# Designing a minibinder against a flavin reductase

Let us begin with a tryptophan. Its broad indole ring was the most distinctive feature of our site on the reductase component of 4-hydroxyphenylacetate 3-monooxygenase, from Actinomycetes.

Here is the target: MTSEGDFKLALARLAGGVAVISSRLGSHDHAMTASALCSVSLDPPLVLVCVEIEARFHDAVSESGALGISLLTTAQRAYADWLATPGRPIVGQLDGIAHRRGASGAVLLDGSLATLDCHVVAMHPAGDHSIVVAQVDDIVLADEPGDALVYYRHRFGSLA

And here is the starting minibinder, 66 residues long: NDKVDESDKEVLLFLVKQAAKLGDPSIAAYARKKFEEYSEEQQKEILEFIKENASEESVKFVFENV

Predicted structure:
């Protein structure tokens, strides 16, 4: 039997980039910090993100079918911390965070390394998460990308 | 290492501003909890930074509602 503590410690050693994922449901923008993101396919261009089934984001992305992804720089660490904060309200959570909207209506954060505007093509339950598979409809790359925000051993950092 | 990283100060500043703007004691308590993880000397540096970059009322909401 694998301990939950050992699982978390082991997976924390897999250094990863940090993103904000977003979806607009009705008049409300849902956004949360995510690191469980992966490239899936080049043709068609697919990505996945893993979302807890009980998270309010899960229902929003399922119902809207839209997924925005903003790949964060170290200058955006405060946004990553905020959008991971338990109990934050839906209304007003993006105040003070510069953003624009993709064609899907999803929020895309200004100043990111890259933004991906996507539509959901599948959702697969897997234990306490769903694997959200999305097709990328539009990509914006920063002309001069900053340093990537990295998550390693439960701490935000940078490559060097 | 007795100096506080600029991004640490920015994280706490943003959290203080969000708590005050929302008027939410739970977010204020969370901000204080993160602040308290720093040493006393680091707390002084962080608080000075917050006082310079947030309104007096925002600072009072988070740090004087205990």
């Amino acid at each position: 039997m694998t301990s939950e503590g050992d699982f978390k410690l082991a997976l924390a050693r897999l250094a990863g980039g940090v993103a904000v994922i977003s979806s607009r449901l009705g008049s409300h923008d849902h956004a949360m910090t995510a690191s469980a993101l992966c490239s899936v396919s080049l043709d068609p261009p697919l990505v996945l993100v893993c979302v807890e089934i009980e998270a309010r984001f899960h229902d929003a992305v399922s119902e809207s079918g839209a997924l925005g992804i903003s790949l964060l720089t170290t200058a955006q660490r405060a946004y990553a911390d905020w959008l991971a904060t338990p109990g934050r309200p839906i209304v007003g959570q993006l105040d003070g965070i510069a953003h624009r909207r993709g064609a899907s209506g999803a929020v895309l954060l200004d100043g990111s390394l890259a933004t991906l505007d996507c539509h959901v093509v599948a959702m697969h339950p897997a234990g306490d998460h769903s694997i959200v598979v999305a097709q990328v409809d539009d990509i914006v790359l920063a002309d001069e990308p900053g340093d990537a925000l990295v998550y390693y051993r439960h701490r935000f950092g940078s490559l060097a | 290492n007795d100096k506080v990283d600029e991004s640490d100060k920015e994280v706490l500043l943003f959290l203080v501003k969000q708590a005050a703007k929302l008027g939410d004691p739970s977010i204020a308590a969370y901000a204080r909890k993160k602040f308290e993880e720093y040493s006393e000397e680091q707390q002084k540096e962080i608080l000075e930074f917050i006082k310079e970059n947030a309104s007096e009322e925002s600072v009072k909401f988070v740090f004087e509602n205990v």

All the structures and outcomes you will meet were predicted by computer, and none was checked at the bench.

That tryptophan, the target's Trp82, sat in a helix with Arg77, Ala78, Tyr79 and Asp81, followed by a loop running from Thr85 to Ile97. The binder faced this surface with its first two helices. Each variant was made from the best design so far, the baseline, and compared with it. Swaps always refer to the binder.

## L15M, Q18L and K21R

The first variant changed three positions in helix 1. The binder's Leu15 and Gln18 lay against the target's Trp82, and its Lys21 against Asp95.

Predicted affinity fell sharply, and the binder had no reliable placement. Losing the amide of Gln18 or reshaping the side chain at 15 may have disturbed the fit around the indole, but the three swaps could not be separated.

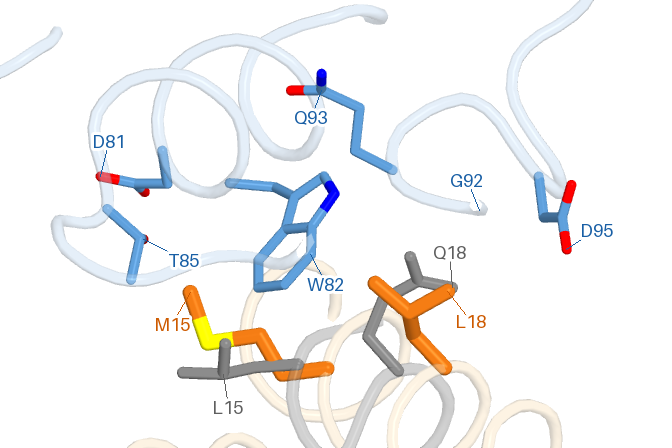
Q18L and L15M near the target's Trp82 and Asp95, with old side chains in gray, new ones in orange and target residues in blue. Here and below, any dashes link polar atoms that lie close in one sampled model; a bond that most other predictions lack is treated as absent in the text.

## E10A

Next came a lone swap at the binder's Glu10, which only grazed the target's Ala78.

The result was a large fall in predicted affinity, with no dependable pose. So faint a contact does not explain it.

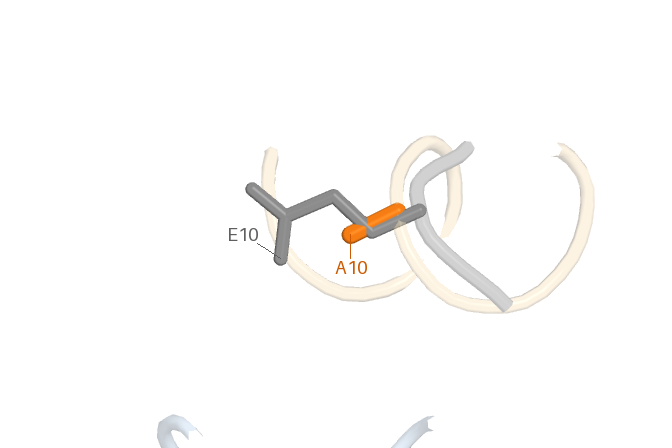
E10A, with no target residue near enough to be drawn.

## F14Y, L22I and K34W

The binder's Phe14 nestled among the target's Ala78, Tyr79, Trp82, Gly96 and Ile97. Its Leu22 met Trp82 and Pro89, while Lys34, in helix 2, brushed Asp81.

Predicted affinity dropped steeply, and the docking became uncertain. Perhaps tyrosine's hydroxyl was poorly accommodated in that largely nonpolar patch, though either companion swap could have been responsible.

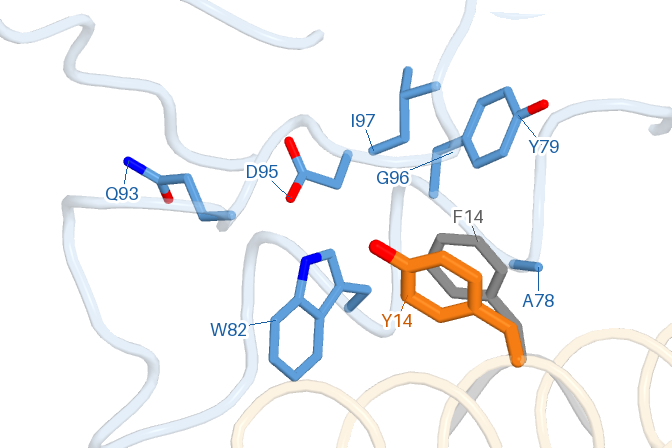
F14Y, laid onto the earlier design's pose, among the target's Ala78, Tyr79, Trp82 and Ile97.

## V11R, L15S and K21Y

Now consider the binder's Val11, tucked against the target's Arg77, Ala78 and Asp81. It changed along with Leu15, the neighbor of Trp82, and Lys21, the neighbor of Asp95.

This variant fell far below the baseline in predicted affinity and never settled on the target. Plausibly, arginine crowded a positive charge against Arg77, while serine withdrew nonpolar cover from the indole.

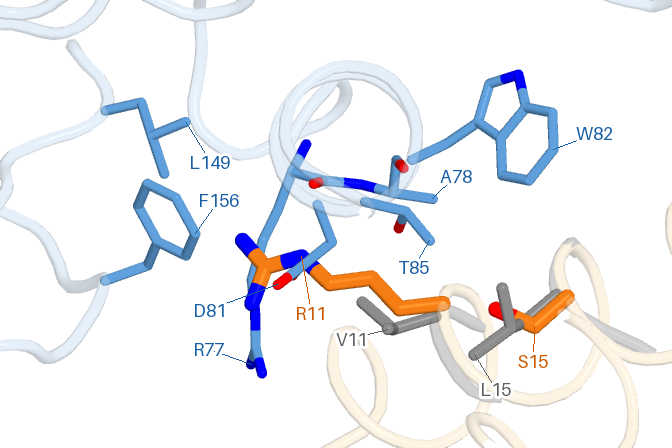
V11R and L15S, laid onto the earlier design's pose, near the target's Arg77, Asp81 and Trp82.

## V11L

What about adding just one carbon? Here the binder's Val11, against the target's Arg77, Ala78 and Asp81, became leucine.

Predicted affinity plunged, leaving no trustworthy pose. Leucine is also hydrophobic but reaches farther, so I would infer that there was little spare room against the target's helix.

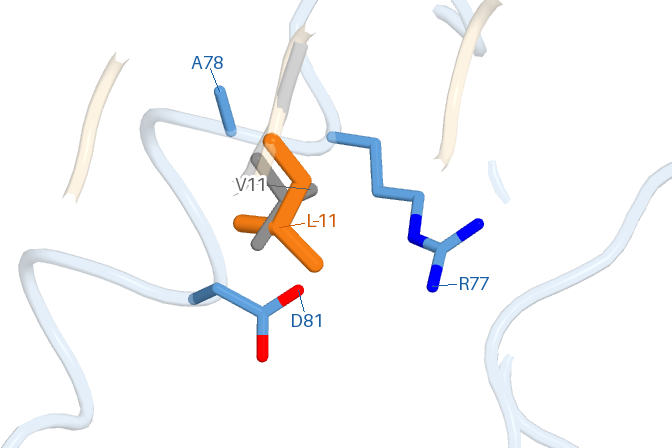
V11L beside the target's Arg77, Ala78 and Asp81.

## L15F, V16I and I27L

The binder's Leu15 and, from helix 2, Ile27 both touched the target's Trp82. Val16 had no lasting contact with the target.

Predicted affinity fell. Phe15 spanned Asp81, Trp82 and Thr85, Leu27 still met Trp82, and Ile16 stayed out of the interface. The binder's Tyr30 lost touch with the target's Pro86. With gains and losses mixed, the contacts gave no clear cause, and the starting design remained the baseline.

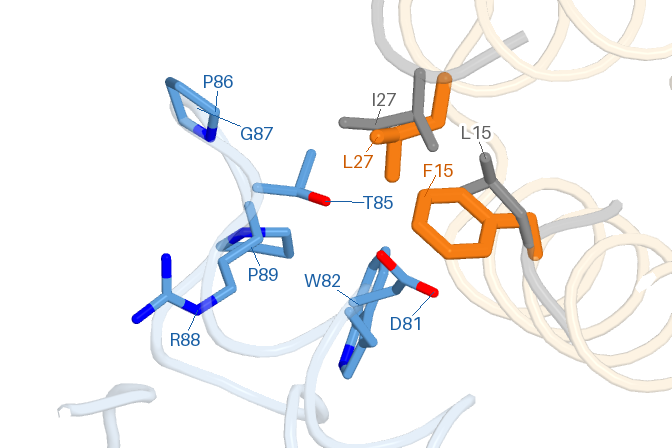
L15F and I27L near the target's Asp81, Trp82, Thr85 and Pro89.

## L15F, E52K and E56K

Again the binder's Leu15, beside the target's Trp82, became phenylalanine. This time it came with swaps at Glu52 and Glu56, in helices 3 and 4, neither in steady contact with the target.

Predicted affinity rose, and all three swaps entered the baseline. Phe15 again covered Asp81, Trp82 and Thr85, Tyr30 again lost Pro86, and the lysines made no persistent contacts.

Notice that the same ring appeared in a losing variant and a winning one, so the accompanying swaps mattered. The broader ring may have helped, and the lysines may have made the acidic binder a better electrostatic partner, but neither effect was isolated.

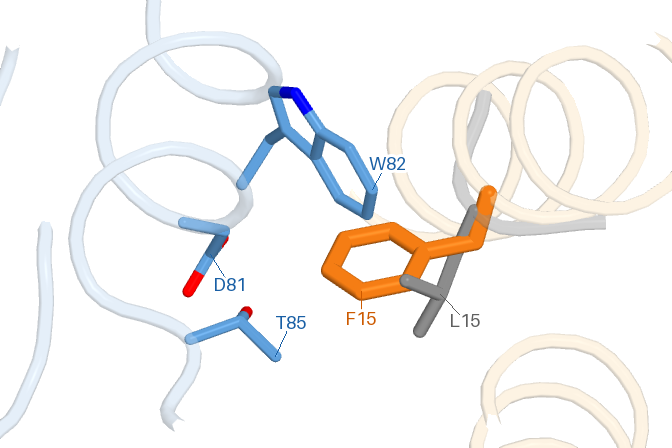
L15F beside the target's Asp81, Trp82 and Thr85.

## D5H, F14G and L22K

In this baseline, the binder's Phe14 contacted the target's Ala78, Tyr79, Trp82 and Ile97, and Leu22 contacted Trp82, Pro89 and Gly92. Asp5, in the opening loop, skimmed Arg77.

There was a steep fall in predicted affinity, and no convincing complex emerged. Glycine removes the ring and tends to weaken a helix, while lysine brought charge to a nonpolar contact. Either could have done the damage.

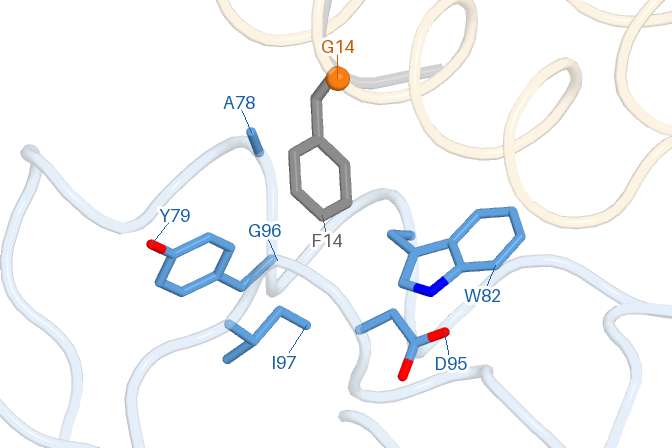
F14G, laid onto the earlier design's pose, near the target's Ala78, Tyr79, Trp82 and Ile97.

## F15Y

This swap added a hydroxyl to the binder's Phe15, which rested on the target's Asp81, Trp82 and Thr85.

Predicted affinity held about level, and the baseline kept phenylalanine. Tyr15 preserved those contacts and added hydrogen bonds to Thr85 and the backbone of Asp81. Why no gain? A hydroxyl must give up water to make such bonds, and the two effects may have cancelled.

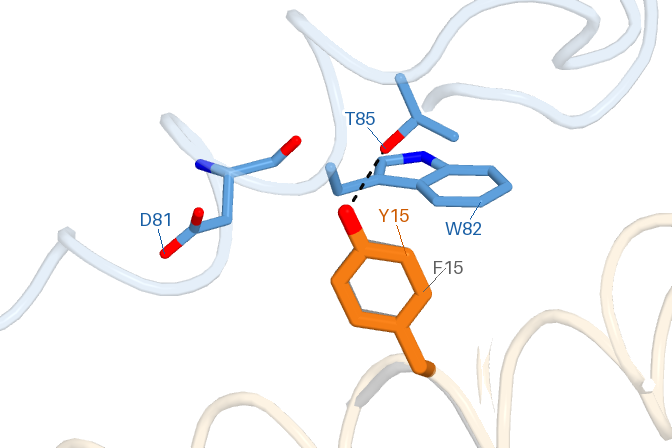
F15Y beside the target's Asp81, Trp82 and Thr85.

## E10A on the Phe15 baseline

The binder's Glu10, still at the fringe of the target's Ala78, was once more changed to alanine.

Predicted affinity fell, though less severely than before. The pose survived, and Ala10 also grazed Ala78. Contacts again offered no explanation; the glutamate may have contributed through longer-range electrostatics or interactions within the binder.

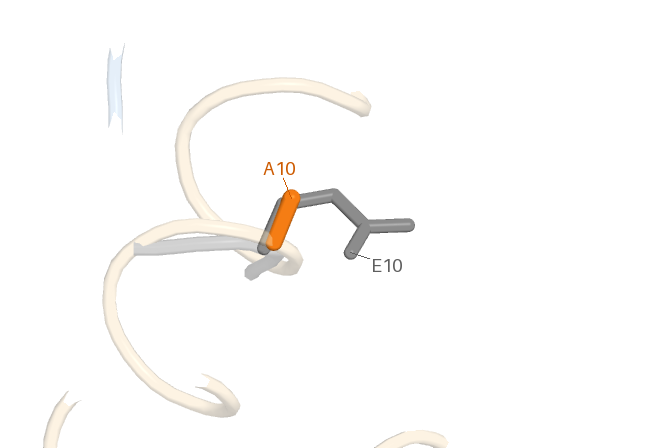
E10A on the Phe15 baseline, with no target residue within drawing range.

## S7N, V11R and F14W

These swaps ran along one face of helix 1. The binder's Ser7 hydrogen-bonded to the target's Arg77, Val11 sat against Arg77, Ala78 and Asp81, and Phe14 occupied the patch between Ala78 and Ile97.

Down went predicted affinity, by a wide margin, and the pose was unresolved. Every replacement was larger, so crowding is a reasonable guess, consistent with V11L.

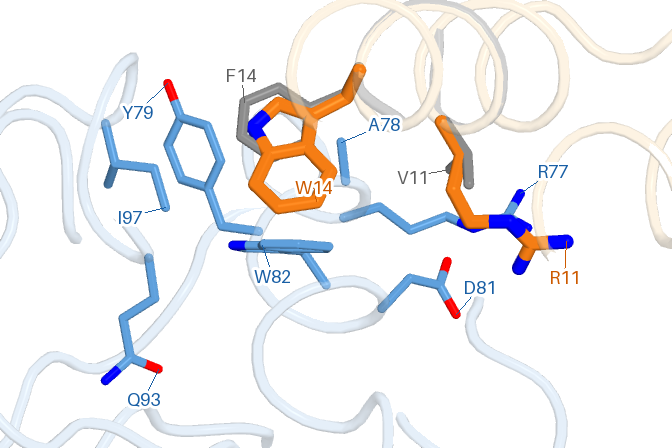
F14W and V11R, laid onto the earlier design's pose, near the target's Arg77, Tyr79, Trp82 and Ile97.

## D8P

The binder's Asp8, early in helix 1, formed a salt bridge with the target's Arg77. Here it became proline.

Predicted affinity fell heavily, with no credible docking. Proline cannot pair with arginine's charge and also constrains the backbone, so the loss could reflect the missing bridge, a distorted helix, or both.

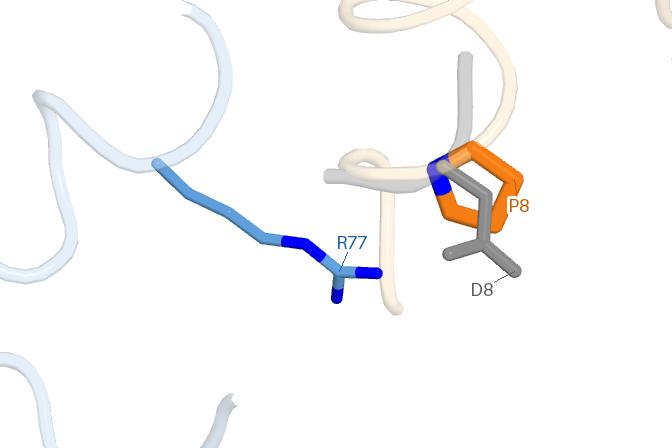
D8P near the target's Arg77.

## K21R

The binder's Lys21, lying against the target's Asp95, became arginine, this time alone.

Predicted affinity rose, and Arg21 joined the baseline. It kept the contact and added a hydrogen bond to the backbone of Asp95. The charge was unchanged, so the likely advantage was the reach and geometry of the guanidinium group. Recall that this swap was in our first variant, where its companions or the earlier background may have masked its value.

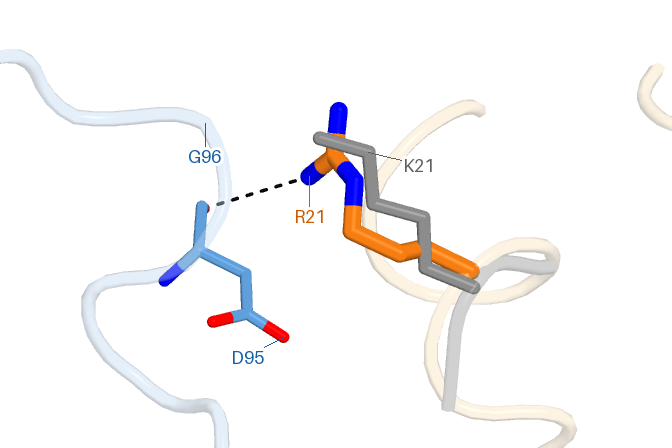
K21R beside the target's Asp95 and Gly96.

## S7E, V11W and R21H

This variant replaced the binder's Ser7 and Arg21, hydrogen-bonded to the target's Arg77 and Asp95 respectively, and Val11, against Arg77, Ala78 and Asp81.

A large fall in predicted affinity followed, and the binder's position became doubtful. Glutamate might in principle pair with Arg77, but tryptophan probably overfilled position 11, and histidine lacks arginine's reach.

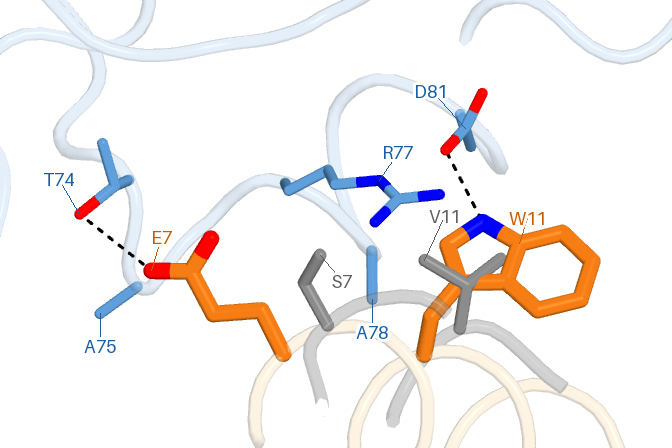
V11W and S7E near the target's Arg77, Ala78 and Asp81.

## D5T, V11A and L22F

Here the binder's Val11, against the target's Arg77, Ala78 and Asp81, shrank. Leu22, against Trp82, Pro89 and Gly92, grew, and Asp5, at the edge of Arg77, lost its charge.

Predicted affinity fell, although the pose held. Ala11 reached only Ala78, while Phe22 and Thr5 kept their predecessors' contacts. The binder's Phe14 gained Gly96 and its Ile27 gained Pro89, but Arg21 lost its backbone hydrogen bond. That loss and an underfilled position 11 may have outweighed the gains.

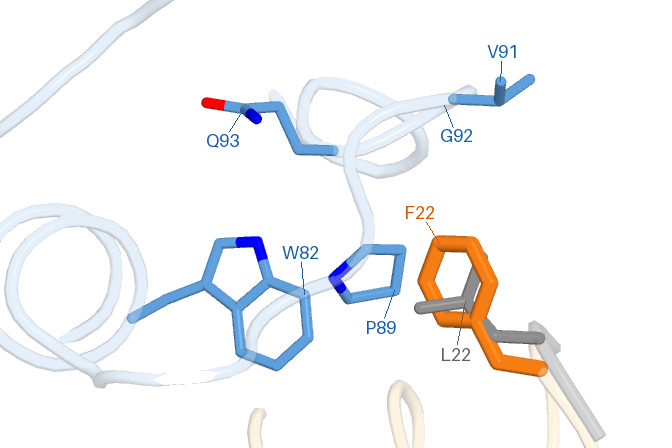
L22F near the target's Trp82, Pro89 and Gly92.

## D5Q, S7E and F14R

The binder's Asp5 lightly touched the target's Arg77, and Ser7 hydrogen-bonded to it. Phe14 lay among Ala78, Tyr79, Trp82 and Ile97.

Predicted affinity sank far below the baseline, and no pose could be trusted. Putting a charged arginine into that hydrophobic patch seems a likely cost, though the changes around Arg77 could also have contributed.

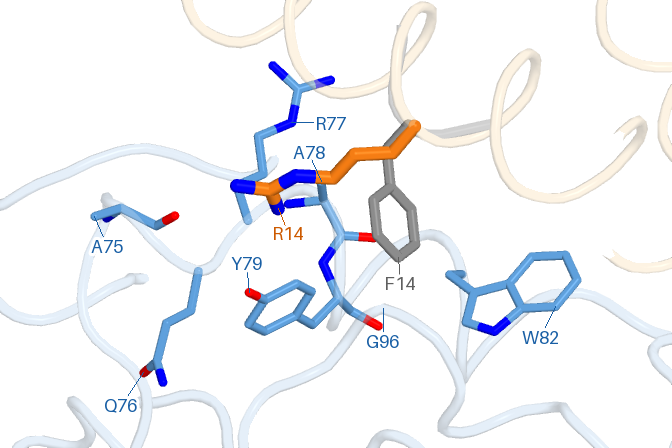
F14R, laid onto the earlier design's pose, near the target's Ala78, Tyr79 and Trp82.

## L12I, I27T and Y38F

The binder's Ile27 touched the target's Trp82, whereas Leu12, in helix 1, and Tyr38, in a loop, had no regular target partners.

Predicted affinity rose, and all three swaps were kept. Thr27 still met Trp82, and Ile12 and Phe38 remained outside the interface. The binder's Asp24 now touched Pro89, and its Tyr30 hydrogen-bonded to the backbone of Pro86. The smaller threonine may have let helix 2 settle closer to the target's loop, though the other swaps could have adjusted the fold.

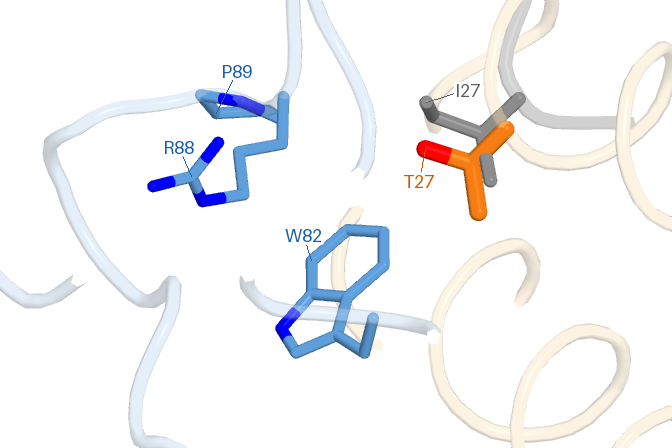
I27T near the target's Trp82, Arg88 and Pro89.

## What this target wants

That last variant was the best overall, with a confidently modelled interface and predicted affinity far above the start. It carried L12I, L15F, K21R, I27T, Y38F, E52K and E56K.

Here is its sequence: NDKVDESDKEVILFFVKQAARLGDPSTAAYARKKFEEFSEEQQKEILEFIKKNASKESVKFVFENV

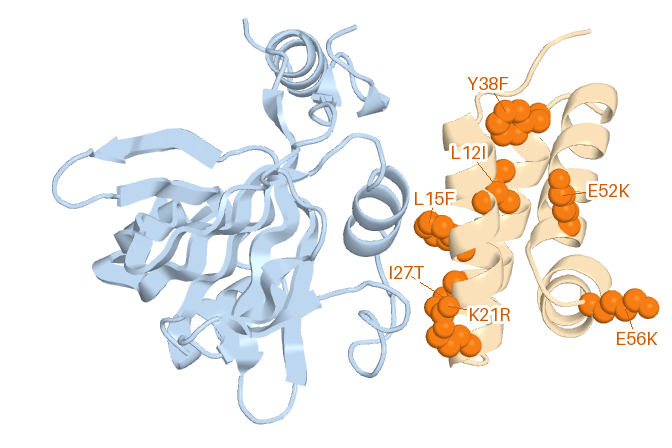
The final complex, with the target in pale blue, the binder in pale orange and side chains that differ from the start as orange spheres.

So what should you take away? The predictions favored surrounding the target's Trp82 with mostly nonpolar side chains: the binder's Phe14 and Leu22, and a phenylalanine or tyrosine at 15, joined by Gln18 and the small Thr27. Every variant that replaced Phe14 fared much worse, though always with other swaps present.

At the target's Arg77, the favored design kept Ser7 for a hydrogen bond and Asp8 for a salt bridge, with a compact valine at 11. At Asp95, the predictions preferred arginine at 21, which bonded to the backbone, as did Gln18 in the final model. From helix 2, Tyr30 bonded to the backbone of Pro86, and Lys34 formed a salt bridge with Asp81.

The same predictions argued against extra bulk at 11, proline at 8, and trimming Glu10 to alanine, however marginal it looked. They also suggested caution with charge at 14 or 22, and with assuming that an extra hydrogen bond will always pay.